# Reading the interface between a minibinder and a Drosophila UfSP protein

The starting design was an 84-residue minibinder set against a UfSP1/2/DUB catalytic domain-containing protein from Drosophila.

Target sequence: MATEKNAEDFGDSSTASLKIVPKDYAYPLLEDPQGALTSPTEGGQTLVTRGGFNYFHYGCDGHQDAGWGCGYRTLQSAISWLQRRRGLSDHVPSIREIQQILVALGDKGPQFVGSRDWIGTLEEFYVIDVLHQVPCKILHAKELGSAEILGQIRSYFEKYQGFIAMGGLGDTASKAITGYHCSARGRIFLQVVDPHFKGVPNRQQLIDQGYVRWVPVDEFPSSTYNLCLILQP

Starting binder: RRFRLTLDEADERDLRDALDDFEAIRDFLRDNFGIEIPDDVEYQAFYRDNRDREGGRAFVVLNVINEDRPEYPRRIILYRDRRR

The binder's strands 2 to 4 lay across the target helix bearing L122, F125 and Y126, reaching the target's K137 strand on one side and its D107 loop on the other. Binder strand 1 and helix 2 met the target's N-terminal segment. All structures and outcomes here were computed with a structural model, so they are plausible but untested by experiment.

Each mutant was compared with the template, meaning the best design up to that point.

## Strand 1 and the charged patch

F3Y, in binder strand 1, left predicted affinity about the same. The phenylalanine had only grazed target residues A7 to F10, whereas the tyrosine rested against target D9. That contact brought no evident advantage, and the template kept F3.

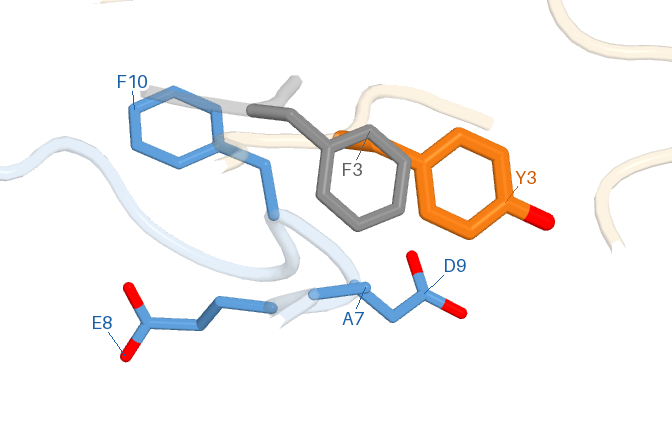
Binder mutation F3Y is shown with the old side chain in gray, the new one in orange and target residues A7, E8, D9 and F10 in blue. Each close-up shows one of several predicted models, with close polar atoms joined by dashes; a bond that most other predictions lack is treated as absent in the text.

R48N, in binder strand 2, made little difference to predicted binding. The arginine had formed salt bridges with target D107 and E123 and leaned on L122, but it also sat near the positive charge of target K108. The shorter asparagine scarcely reached target L122 and Y126. Relief from repulsion may have offset the lost salt bridges. R48 stayed.

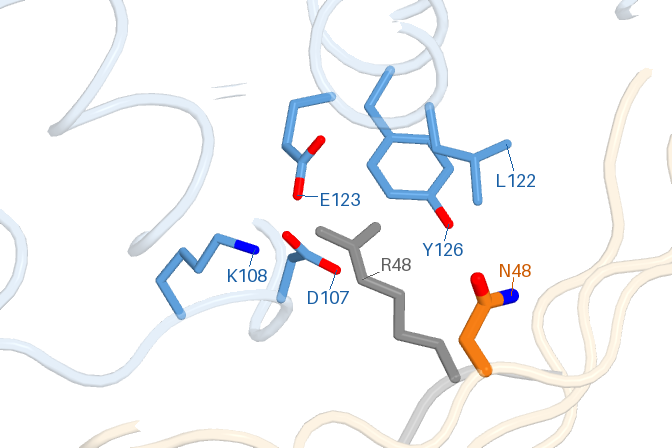
Binder mutation R48N is shown among target D107, K108, L122, E123 and Y126.

## Around target K137 and E123

I65E, in a binder loop, was predicted to impair binding severely and was dropped. The isoleucine had lain against target K137, whose long hydrocarbon stem can support a nonpolar neighbor. Glutamate might seem a natural partner for lysine, but the mutant could not be placed reliably on the target. Nonpolar contact may matter more here than opposite charge.

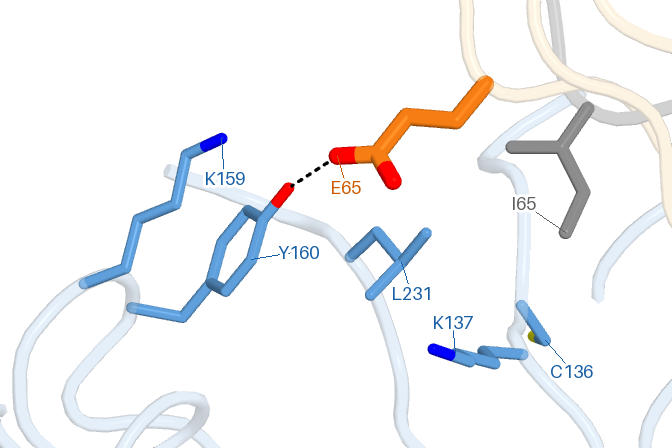
Binder mutation I65E appears with target C136, K137, K159, Y160 and L231.

N63Q, in binder strand 3, lowered predicted affinity. The asparagine had touched target F125 and hydrogen-bonded to the backbone of target C136. Glutamine carries the same amide one carbon farther out, which may have spoiled that geometry, although the modelled complex was too uncertain to show it. N63 was retained.

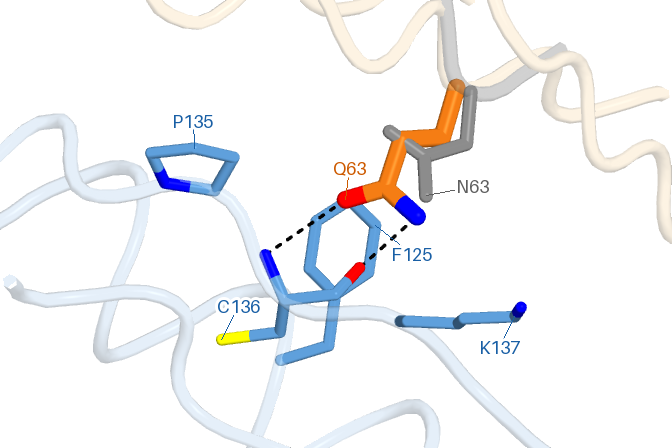
Binder mutation N63Q is drawn beside target F125, P135, C136 and K137.

With E42R, in a binder loop, predicted affinity was much lower. The glutamate had rested on target K137 and formed a salt bridge with it. No dependable arrangement emerged for the mutant, but reversing the charge probably turned attraction into repulsion. The template kept E42.

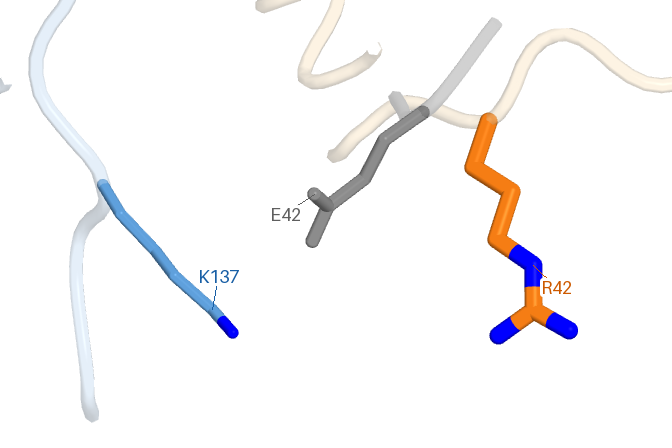
Binder mutation E42R is shown next to target K137.

R48I, back in binder strand 2, was predicted to impair binding and was set aside. Isoleucine cannot make arginine's salt bridges to target D107 and E123, and this mutant's placement was uncertain. Because asparagine had given up those bridges harmlessly, their loss alone is a poor explanation. A branched, nonpolar side chain may suit these charged surroundings less well than a polar one.

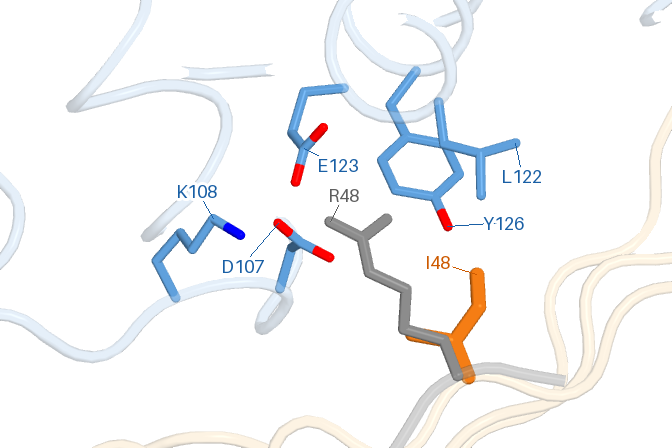
Binder mutation R48I appears among target D107, K108, L122, E123 and Y126.

## The aromatic face of the target helix

I77F, in binder strand 4, was predicted to improve binding. The isoleucine had only brushed target L105, while the phenylalanine settled against both L105 and Y126, suggesting that the larger ring filled unused space on a hydrophobic surface. Among other shifts, binder F59 gained contact with target Y126, and binder R48 lost its salt bridge to target D107. This mutant became the template.

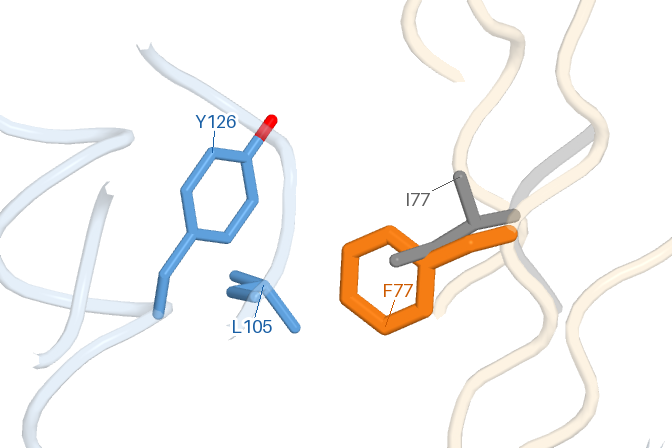
Binder mutation I77F is shown with target L105 and Y126.

N63M, in binder strand 3, sharply reduced predicted affinity and was discarded. Methionine kept the contact with target F125 and reached I138, but it lost the hydrogen bond to the target's C136 backbone. Binder Q44 also drew away from target K137, and binder R1 lost a salt bridge to target D9. The added nonpolar contact apparently could not make up for these losses.

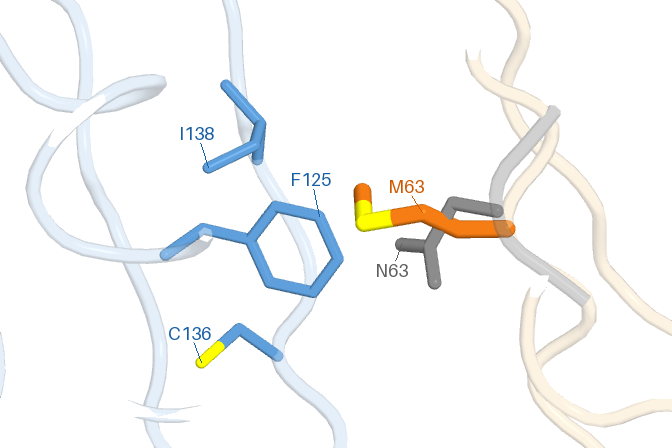
Binder mutation N63M is drawn with target F125, C136 and I138.

Predicted binding was essentially unchanged by F59Y, also in binder strand 3. Both rings lay against target D107 and Y126, and tyrosine added hydrogen bonds to those residues. A hydroxyl gives up bonds to water when it enters an interface, which may explain the even trade. F59 remained.

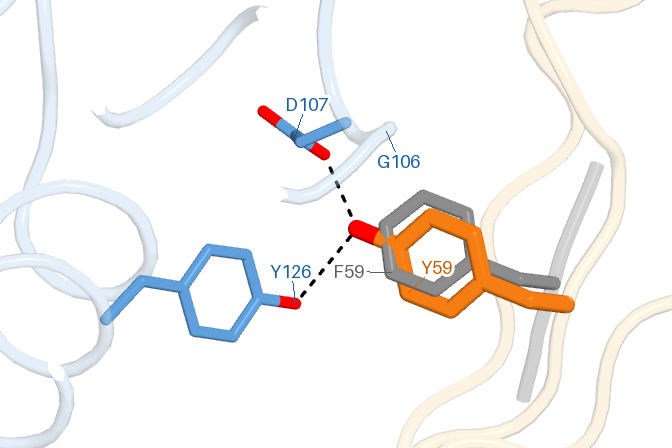
Binder mutation F59Y appears beside target G106, D107 and Y126.

## The target's N-terminal segment and C136 backbone

F33L, in binder helix 2, had no clear effect on predicted affinity and was not adopted. Phenylalanine had contacted target K5 and N6, whereas leucine met A7. Binder L5 made the opposite switch, from target A7 to K5 and N6, so the same stretch of target seemed to stay covered.

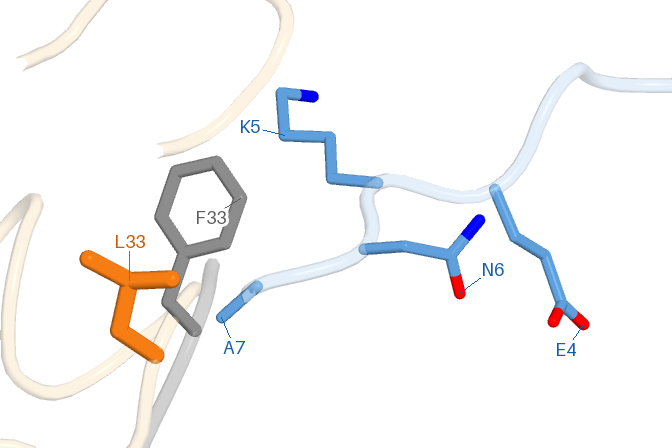
Binder mutation F33L is shown along target E4, K5, N6 and A7.

L5A, in binder strand 1, raised predicted affinity greatly. Alanine touched target A7 just as leucine had, so the local contacts did not explain the gain. Farther away, binder R57 formed hydrogen bonds to the backbone of target L105 and G106, and binder R48 regained its salt bridge to target D107, while some contacts with target Q111, Y126 and Q133 disappeared. The smaller side chain may have let the binder seat differently. L5A joined I77F in the template.

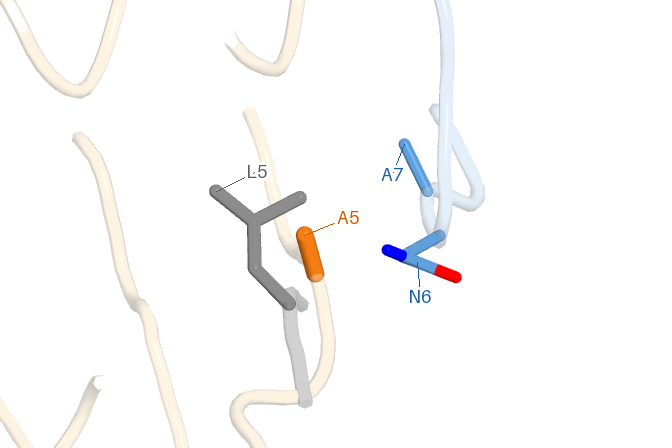
Binder mutation L5A is drawn next to target N6 and A7.

N63M, made on this new template, was predicted to impair binding heavily. The methionine now lay against target F125 and K137, and the hydrogen bond to target C136 was again missing. Together with the glutamine result, this suggested that the position needed both asparagine's polarity and its short reach. N63 stayed.

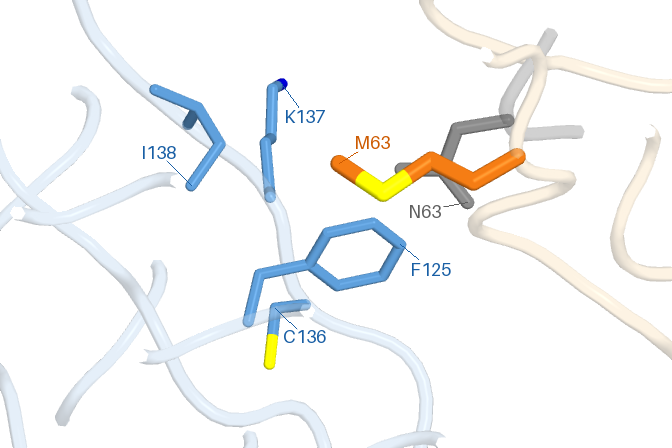
Binder mutation N63M appears with target F125, C136, K137 and I138.

## Binder helix 2 and strand 1

F33L, now in the presence of binder A5, left predicted binding about level. The ring had rested on target K5 and A7, while leucine only skimmed that segment, and binder E42 gained contact with target K137. Close contact from position 33 seemed dispensable, but the template kept F33.

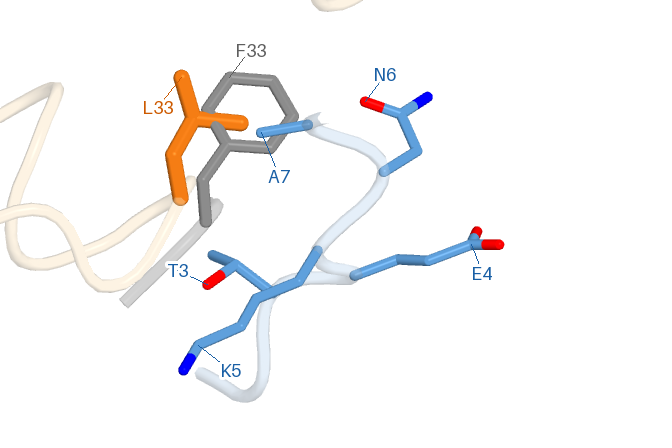
Binder mutation F33L is shown beside target residues T3 to A7.

For F3L, in binder strand 1, predicted affinity was similar to the template's. Contact moved from target A7 to D9, the residue that tyrosine had also reached. The position appeared to accept several bulky side chains, and F3 was left in place.

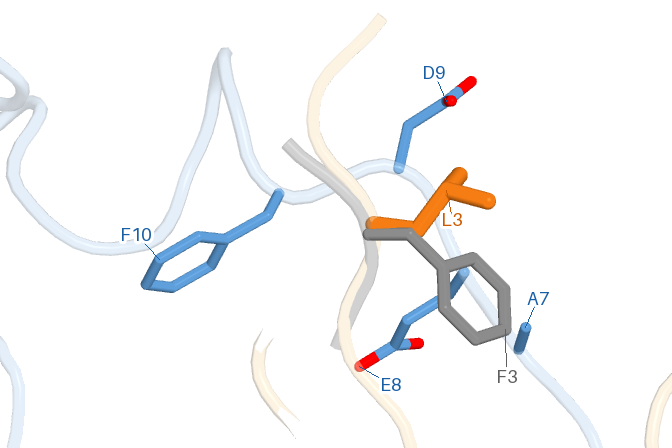
Binder mutation F3L is drawn with target A7, E8, D9 and F10.

R4Q, the next position along that strand, was predicted to improve binding. Binder R4 had shared a backbone hydrogen bond with target E8 and lain against F10, whereas glutamine made only glancing contact with target F10, D12 and L105. These sparser contacts did not account for the improvement. The mutation was carried forward.

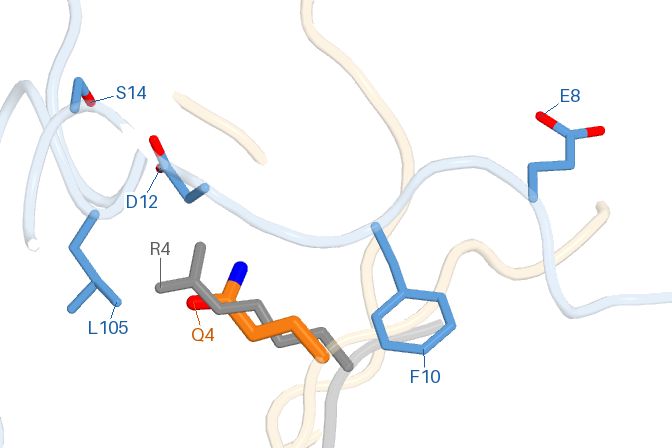
Binder mutation R4Q appears among target E8, F10, D12, S14 and L105.

## The whole interface

The best design combined R4Q, L5A and I77F. Its predicted affinity was far higher than that of the starting design, and its interface was modelled with confidence.

Best binder: RRFQATLDEADERDLRDALDDFEAIRDFLRDNFGIEIPDDVEYQAFYRDNRDREGGRAFVVLNVINEDRPEYPRRIFLYRDRRR

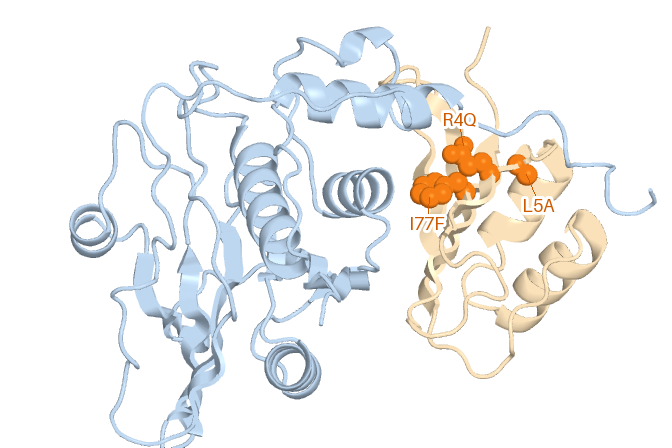
The whole complex is shown with the target in pale blue, the binder in pale orange and binder side chains Q4, A5 and F77 as orange spheres.

The predictions favor a binder that covers the target's hydrophobic surface, with a large ring at binder position 77 against target L105 and Y126. Binder F46 and V61 also lay on this surface, though neither was varied. Along the target's K137 strand, the preferred binder residues are an acidic one at 42, a nonpolar one at 65 and asparagine at 63, within hydrogen-bonding reach of the target's C136 backbone.

In binder strand 1, the predictions favor alanine over leucine at 5 and glutamine over arginine at 4, for less certain reasons. Binder positions 3, 33 and 59 tolerated conservative mutations, and 48 accepted either arginine or asparagine. The changes to avoid, on these predictions, are a positive charge at 42, isoleucine at 48, a longer side chain at 63 and glutamate at 65.